# Designing a nanobody against the ribonuclease P protein

Target, the protein component of ribonuclease P from Bacillota: MEKSKKVQTLKENHLFSRLYSRGKSVSSKTVAVYSMKNYAADGTRVGITVSKSRGNAVVRNRTKRKLREAYRALHPFVKENFLIVIVARQACVSASVADITEDLYNLLQKAALLKNRT

Starting binder, a nanobody (VHH): QVQLQESGGGLVQPGGSLRLSCAASGFTSSTYSRRWYRQAPGEEREFVAFILLEPNVTNYADSVKGRFTISRDNGKNTLYLQMNSLKPEDTAVYFCVASLSSYVRSWGQGTQVTVSS

The predicted pose of the binder on its target:
């Protein structure tokens, strides 16, 4: 029986900065994705950014939960050994988990972050 | 042009089950997600269920979790909604929706589901 892998978090501020400045970026209505190869080869690590301009703490925490739910559903299909940051855009605040999942899937595919399923 | 036709609605008693179908014609093989919405008289349309066709990822409204299952037939352009443990609150017109591209969605005409004794 396969066990779900827990999503490893990206914690280091300098990695967020590097992703924003040098990472591959793609964006959609609700989210943007920044990515680069994780040369440490210790798995894929994911950060979520919801800026203070999106709302108060309640709004930002709800937005983060929606993003985590959407990414968790897609995580089994994501390639290993990448650094990824998912950024909430303004439309993410009012978006459903279904809307966010659809956008995130499209961006992960566009960024070549999904496993080959042949 | 994509056309969607829902079927399988009807009258059922509380606690009963129904399976809705949504037949697609046109070029739906390029769609990457499908949804069910419902609308009771005098109400706004309400999200029910979502499926991402590849990979096979689903999401449900809280009011239907554990009772409804969205699925599709891989060999056909048919979307299903299995509705179990039906309640009077589930009474509505049910619509099938297909996402064809980024923000282009096509809607069916709806099928009536009535749950009453």
């Amino acid at each position: 029986m396969e066990k779900s892998k827990k999503v490893q978090t990206l914690k280091e501020n300098h990695l967020f900065s590097r992703l924003y400045s040098r990472g591959k970026s793609v964006s959609s209505k609700t989210v943007a994705v920044y990515s680069m190869k994780n040369y440490a080869a210790d798995g894929t690590r994911v950060g979520i950014t919801v800026s203070k301009s999106r709302g108060n703490a309640v709004v930002r925490n709800r937005t983060k939960r929606k993003l985590r739910e959407a990414y968790r559903a897609l995580h089994p299909f994501v390639k290993e050994n990448f650094l990824i940051v998912i950024v909430a855009r303004q439309a993410c605040v009012s978006a459903s988990v279904a809307d966010i999942t659809e956008d995130l899937y499209n961006l992960l595919q566009k960024a070549a972050l999904l496993k080959n399923r042949t | 042009q994509v056309q969607l036709q829902e079927s399988g609605g009807g009258l059922v008693q509380p606690g009963g089950s129904l399976r809705l179908s949504c037949a697609a014609s046109g070029f739906t093989s390029s769609t990457y997600s499908r949804r069910w919405y419902r609308q009771a008289p005098g109400e706004e349309r309400e999200f029910v269920a979502f499926i991402l066709l590849e990979p096979n990822v689903t999401n449900y409204a809280d009011s239907v979790k554990g009772r409804f299952t969205i699925s599709r037939d891989n060999g056909k352009n048919t979307l299903y909604l299995q509705m179990n443990s039906l309640k009077p609150e589930d009474t509505a017109v049910y619509f099938c929706v297909a996402s064809l591209s980024s923000y282009v969605r096509s809607w069916g005409q709806g099928t009536q589901v009535t749950v009453s004794s």

The site lies mainly on two helical stretches of the target, one running through Glu69 to Phe77 and the other through Val97 to Gln109, with Arg117 in a loop near the end of the chain. Residues are numbered sequentially along each chain, not by an antibody scheme. All structures and outcomes here come from computer prediction and may not match real binding.

Each mutant is built on the best design so far, called the incumbent, and compared with it. The first incumbent is the starting binder, which the model cannot place on the target with confidence.

## The CDR2 region

The paired L52F and R105L substitutions are predicted to reduce affinity for the target. The first enlarges a hydrophobic side chain in CDR2, and the second removes a positive charge from CDR3. Neither mutant nor parent has a reliable pose, so contacts cannot explain the difference. The starting binder stays.

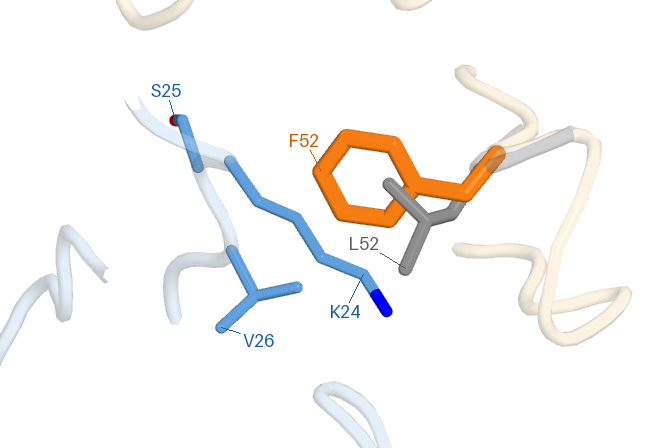
L52F near target Lys24, Ser25 and Val26, with the old binder laid onto the new pose; in the close-ups, old side chains are gray, new ones orange and target residues blue. Here and below, any dashes link polar atoms that lie close in one sampled model; a bond that most other predictions lack is treated as absent in the text.

After P55L, the binder is predicted to bind far more tightly. With proline at this CDR2 position there is no dependable pose, whereas the binder's Leu55 rests against target Phe77, Tyr105 and Arg117. Leucine offers a nonpolar surface suited to aromatic rings, and replacing proline also frees the backbone; either could contribute. This mutant becomes the incumbent.

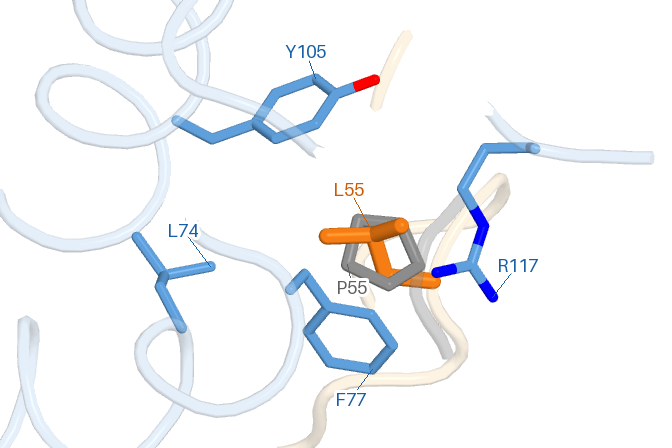
P55L with target Leu74, Phe77, Tyr105 and Arg117.

When V57I is put into the binder, predicted affinity holds. In CDR2, Val57 touches target Ala73, and the longer isoleucine also reaches Leu74 and Phe77. The hydrophobic patch accepts the extra carbon without evident benefit, so valine stays.

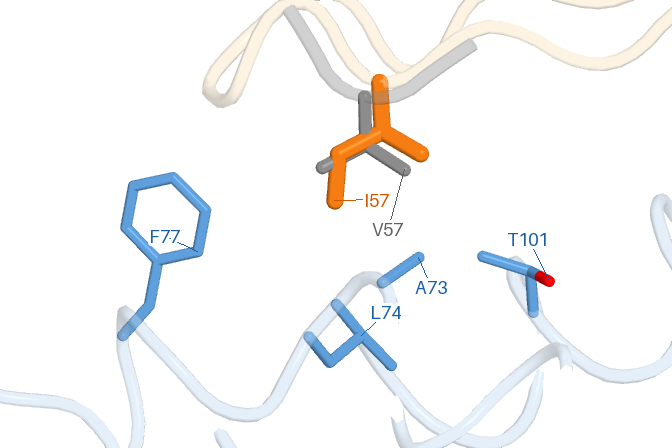
V57I with target Ala73, Leu74, Phe77 and Thr101.

For L52V with S99I, the predicted binding outlook is strongly negative. In the incumbent, the binder's Leu52 lies against target Tyr105, and its CDR3 residue Ser99 hydrogen-bonds to target Glu102. The mutant has no trustworthy pose. Valine may be too short to reach the ring, and isoleucine cannot make the serine's bond, but their effects cannot be separated. Both are discarded.

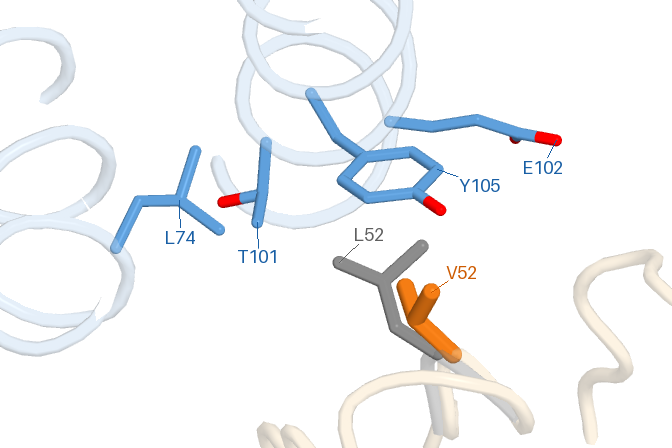
L52V laid onto the earlier design's pose, with target Leu74, Thr101, Glu102 and Tyr105.

Checked in silico, F50M looks like an even trade. Methionine covers the same target residues as the CDR2 phenylalanine: Ala98, Thr101 and Glu102. Elsewhere, the binder's Tyr32 and Leu52 gain contact with target Glu102 and its Val57 with target Leu74, while its Ser99 loses the hydrogen bond. Position 50 seems to need no aromatic ring, although the incumbent keeps Phe50.

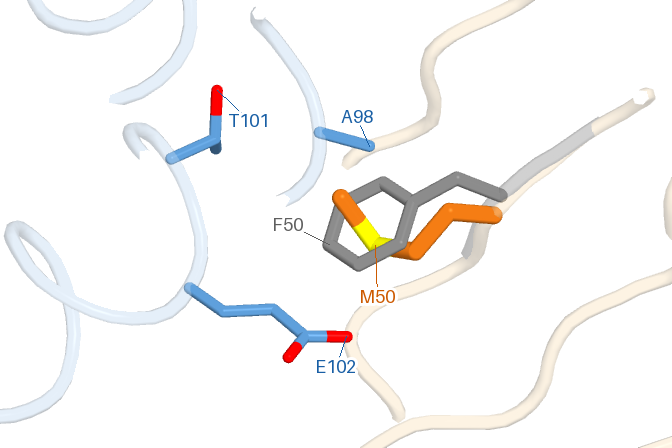
F50M with target Ala98, Thr101 and Glu102.

## Around target Glu102 and Tyr105

The Y32V and S101Y substitutions together are predicted to enhance affinity. In CDR1, Tyr32 touches target Tyr105, while the smaller valine touches both Tyr105 and Glu102. Binder position 101, in CDR3, makes no lasting contact as serine or tyrosine.

Nearby, the binder's Tyr103 gains hydrogen bonds to the target's Lys29 backbone and to Asp103, against which it also packs, and the binder's Ser99 releases target Glu102. The loops may be settling more closely, but neither mutation can be credited alone. Both enter the incumbent.

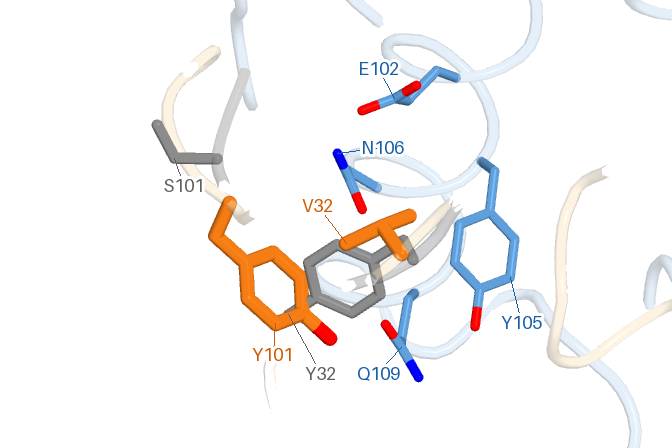
Y32V and S101Y with target Glu102, Tyr105, Asn106 and Gln109.

After E54R and V57P, the binder is expected to bind far more loosely. Its CDR2 residue Glu54 packs against target Tyr105 and forms a backbone hydrogen bond with target Arg117. Arginine keeps the packing but loses the bond and brings two positive charges together. Proline at binder position 57 keeps target Ala73 but loses Phe77, and the binder's Val32 slips off target Tyr105. Repulsion and poorer packing are both plausible causes, and the pair is dropped.

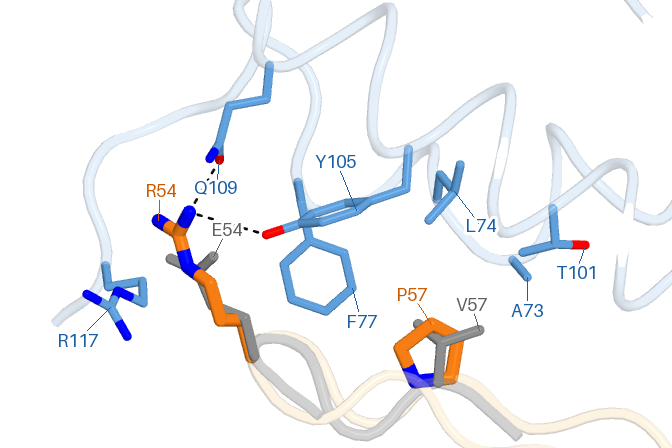
E54R and V57P with target Ala73, Leu74, Phe77, Thr101, Tyr105, Gln109 and Arg117.

When L52A and L55S are introduced, predicted affinity falls sharply. Both binder leucines lean on target Tyr105, and Leu55 also meets target Phe77. With alanine and serine in their places, the model finds no convincing pose, probably because too little nonpolar surface remains to cover the rings. The leucines stay.

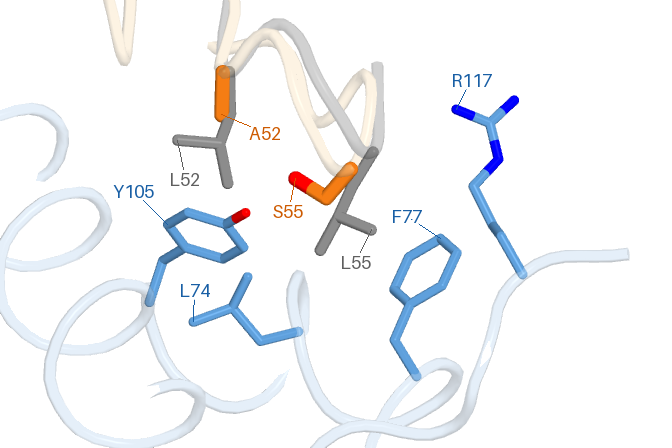
L52A and L55S laid onto the earlier design's pose, with target Leu74, Phe77, Tyr105 and Arg117.

For S33E with L100R, the modelled outlook is strongly negative. In CDR1, Ser33 hydrogen-bonds to target Glu102, while Leu100 in CDR3 has no stable partner on the target. The mutant cannot be placed reliably. A glutamate facing Glu102 would be expected to repel it, though the arginine could also disturb CDR3. Neither mutation is kept.

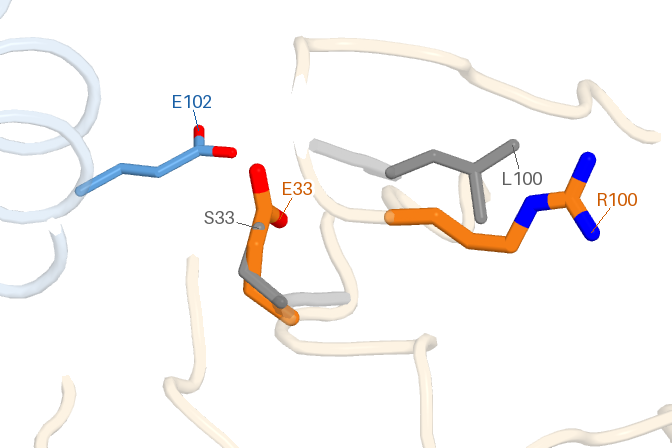
S33E and L100R with target Glu102.

In silico, S33G with R105S looks like a large downgrade. Glycine lacks the hydroxyl of the binder's Ser33 and only grazes target Glu102. The binder's Arg105 forms a salt bridge with target Asp99, whereas serine there makes no sustained contact.

The binder's Ser99 regains target Glu102, but its Val32 leaves target Tyr105 and its Tyr103 loses both hydrogen bonds. Removing two partners of the target's acidic residues plausibly loosens this whole side of the interface. The incumbent stands.

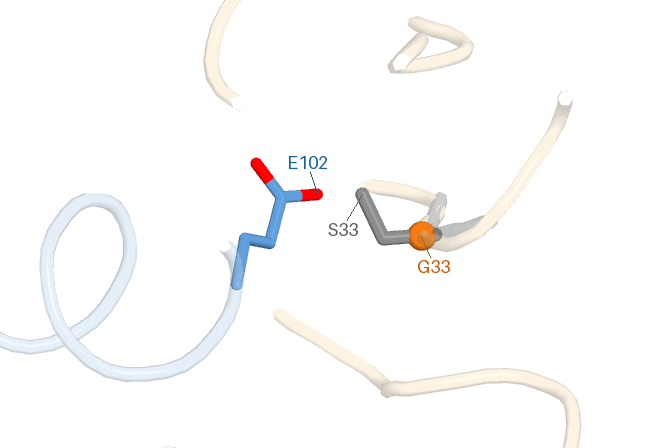
S33G with target Glu102.

## Across the hydrophobic and acidic patches

The L55F and Y103W substitutions are predicted to be neutral with respect to affinity. Phenylalanine keeps the leucine's contacts with target Phe77 and Tyr105 and adds Leu114. Tryptophan in CDR3 retains the hydrogen bond to target Asp103 and the packing on Lys29 and Asp103. It adds target Thr30 and Asp99 but loses the bond to the Lys29 backbone. The larger rings fit with no net gain and are not adopted.

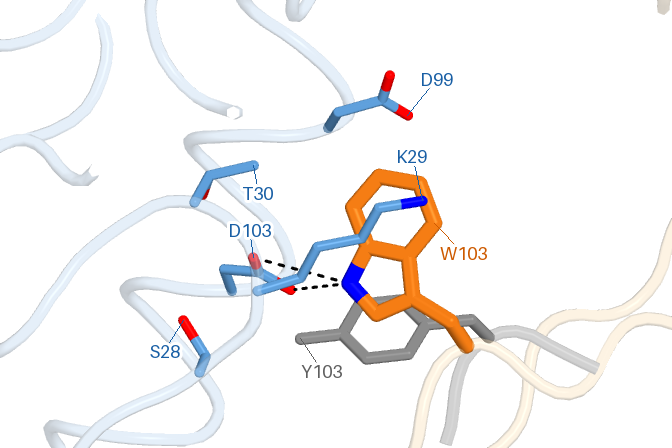
Y103W with target Ser28, Lys29, Thr30, Asp99 and Asp103.

After V57I, now made in the incumbent carrying Val32 and Tyr101, the binder is expected to bind as before. Valine here already touches target Ala73 and Phe77, and isoleucine adds Leu74. Either branched side chain appears to serve, and valine remains.

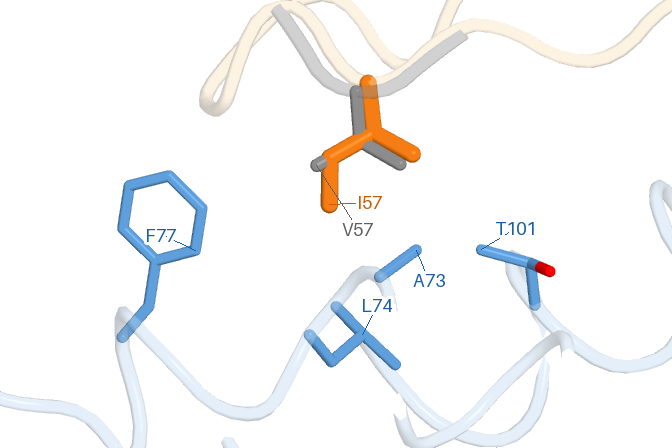
V57I with target Ala73, Leu74, Phe77 and Thr101.

When T31I is put into CDR1, computed affinity holds. Neither threonine nor isoleucine stays in contact with the target, so the added hydrophobic surface apparently has nothing to bury against. The incumbent is unchanged.

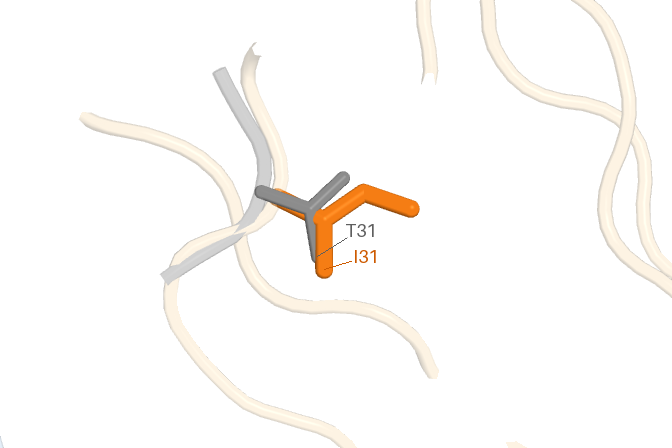
T31I, with no target residue near enough to be drawn.

For L55Y with R105Y, the predicted outlook is neutral. Tyrosine at binder position 55 keeps target Phe77 and Tyr105 and adds Leu114, although the binder's Val57 loses target Phe77. Tyrosine at binder position 105 gives up the salt bridge and merely brushes target Asp99 and Glu102. Either that bridge is dispensable or the larger ring at 55 offsets its loss. The mutant is set aside.

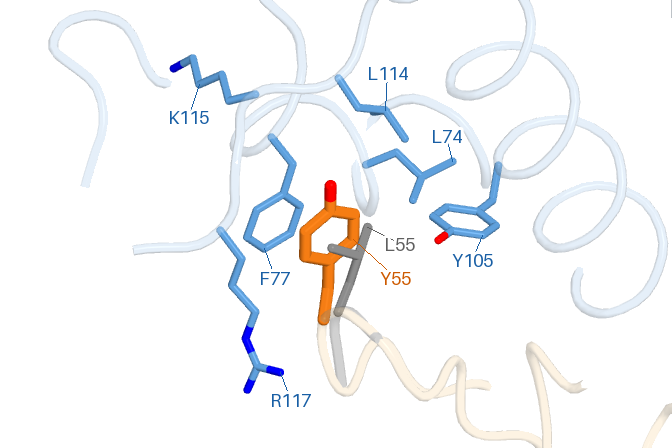
L55Y with target Leu74, Phe77, Tyr105, Leu114, Lys115 and Arg117.

Checked computationally, R35Y with N59R looks like a downgrade. In CDR1, Arg35 forms salt bridges with target Asp99 and Glu102, which tyrosine replaces with hydrogen bonds. In CDR2, Asn59 hydrogen-bonds to target Glu69 and touches Val97; arginine makes a salt bridge with Glu69 but loses Val97.

The binder's Ser99 and Arg105 both pick up target Glu102, while its Val57 loses target Phe77 and its Tyr103 loses target Lys29. The new bonds may not make up for removing a positive charge from between two acids, although N59R could share the cost. Both mutations are dropped.

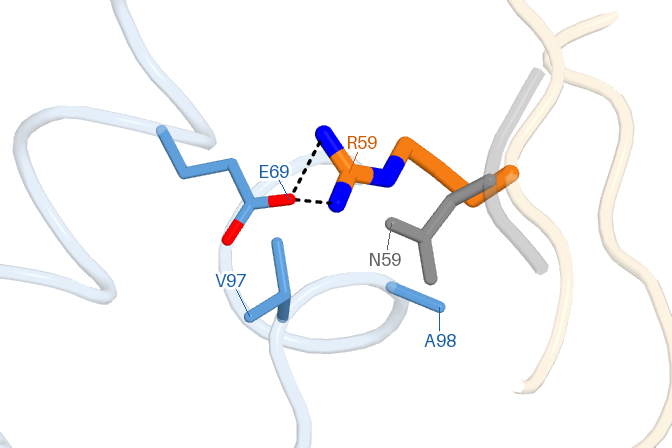
N59R with target Glu69, Val97 and Ala98.

The L55F and N56P substitutions are expected to leave affinity about the same. The binder's Phe55 adds target Leu114 and Arg117 to the leucine's contacts with Phe77 and Tyr105. Beside it in CDR2, Asn56 has no persistent contact, whereas proline touches target Phe77. Broader coverage of this patch again brings no clear advantage, and the incumbent stays.

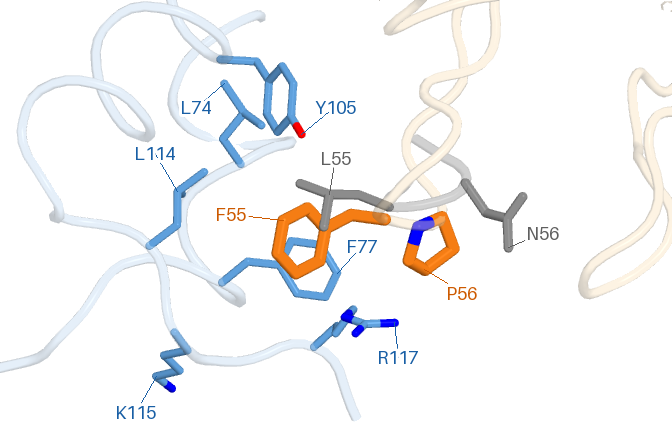
L55F and N56P with target Leu74, Phe77, Tyr105, Leu114, Lys115 and Arg117.

After V57I and Y103G, the binder is predicted to bind more tightly. Isoleucine again adds target Leu74 to Ala73 and Phe77. Glycine gives up all the packing and hydrogen bonding of the binder's Tyr103 with target Lys29 and Asp103, while the binder's Glu54 gains a salt bridge with target Arg117.

Because V57I alone is neutral in this same background, the gain appears to require Y103G, alone or in combination. The local contacts do not explain why, though a more flexible CDR3 might let the binder sit better. This mutant becomes the incumbent.

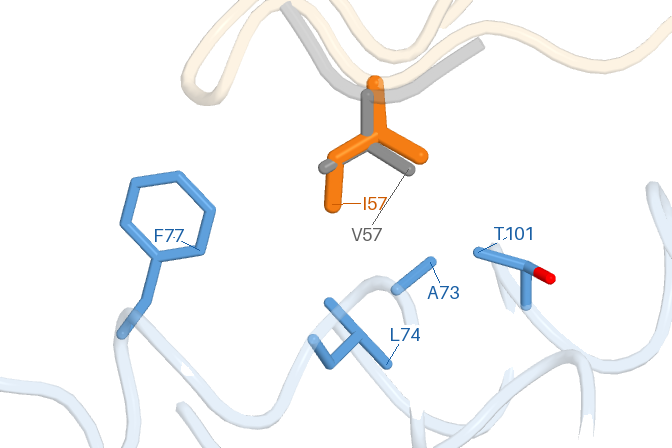
V57I with target Ala73, Leu74, Phe77 and Thr101.

## What the target wants

The best design overall carries Y32V, P55L, V57I, S101Y and Y103G. It has a confidently modelled interface and is predicted to bind far better than the starting nanobody.

Its sequence is: QVQLQESGGGLVQPGGSLRLSCAASGFTSSTVSRRWYRQAPGEEREFVAFILLELNITNYADSVKGRFTISRDNGKNTLYLQMNSLKPEDTAVYFCVASLYSGVRSWGQGTQVTVSS

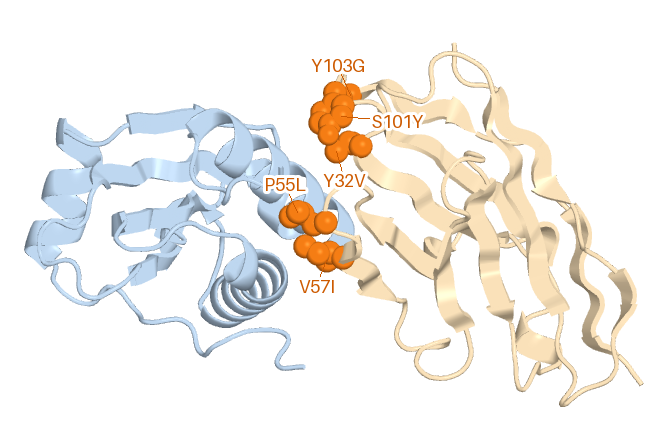
The final complex, with the target pale blue, the binder pale orange and side chains that differ from the start shown as orange spheres.

The predictions favor hydrophobic cover from CDR2 over target Ala73, Leu74, Phe77 and Tyr105. Binder position 55 has the clearest evidence: leucine far outperforms proline, and phenylalanine or tyrosine is tolerated in double mutants. Leucine is the best-supported choice at 52, and valine or isoleucine suits 57. Phenylalanine or methionine at 50 covers target Ala98 and Thr101, with the binder's framework Phe47 also on Ala98. The binder's Val32 fits against target Glu102 and Tyr105.

Around this packing, the predictions favor complementary polar groups. The binder's Ser33 donates a hydrogen bond to target Glu102, and its Arg35 bridges target Asp99 and Glu102. Its Glu54 pairs with target Arg117 and its Asn59 with target Glu69. The binder's Arg105 also pairs with target Asp99 but may be replaceable.

The changes to avoid, all inferred from double mutants, are shrinking the leucines at 52 and 55, putting proline at 57, stripping the hydroxyl from 33 or the charge from 35, and placing like charges opposite target Glu102 or Arg117. Extra contacts alone are a poor guide: added bulk is often neutral in these predictions, and the best design has glycine at binder position 103, where a well-connected tyrosine once sat.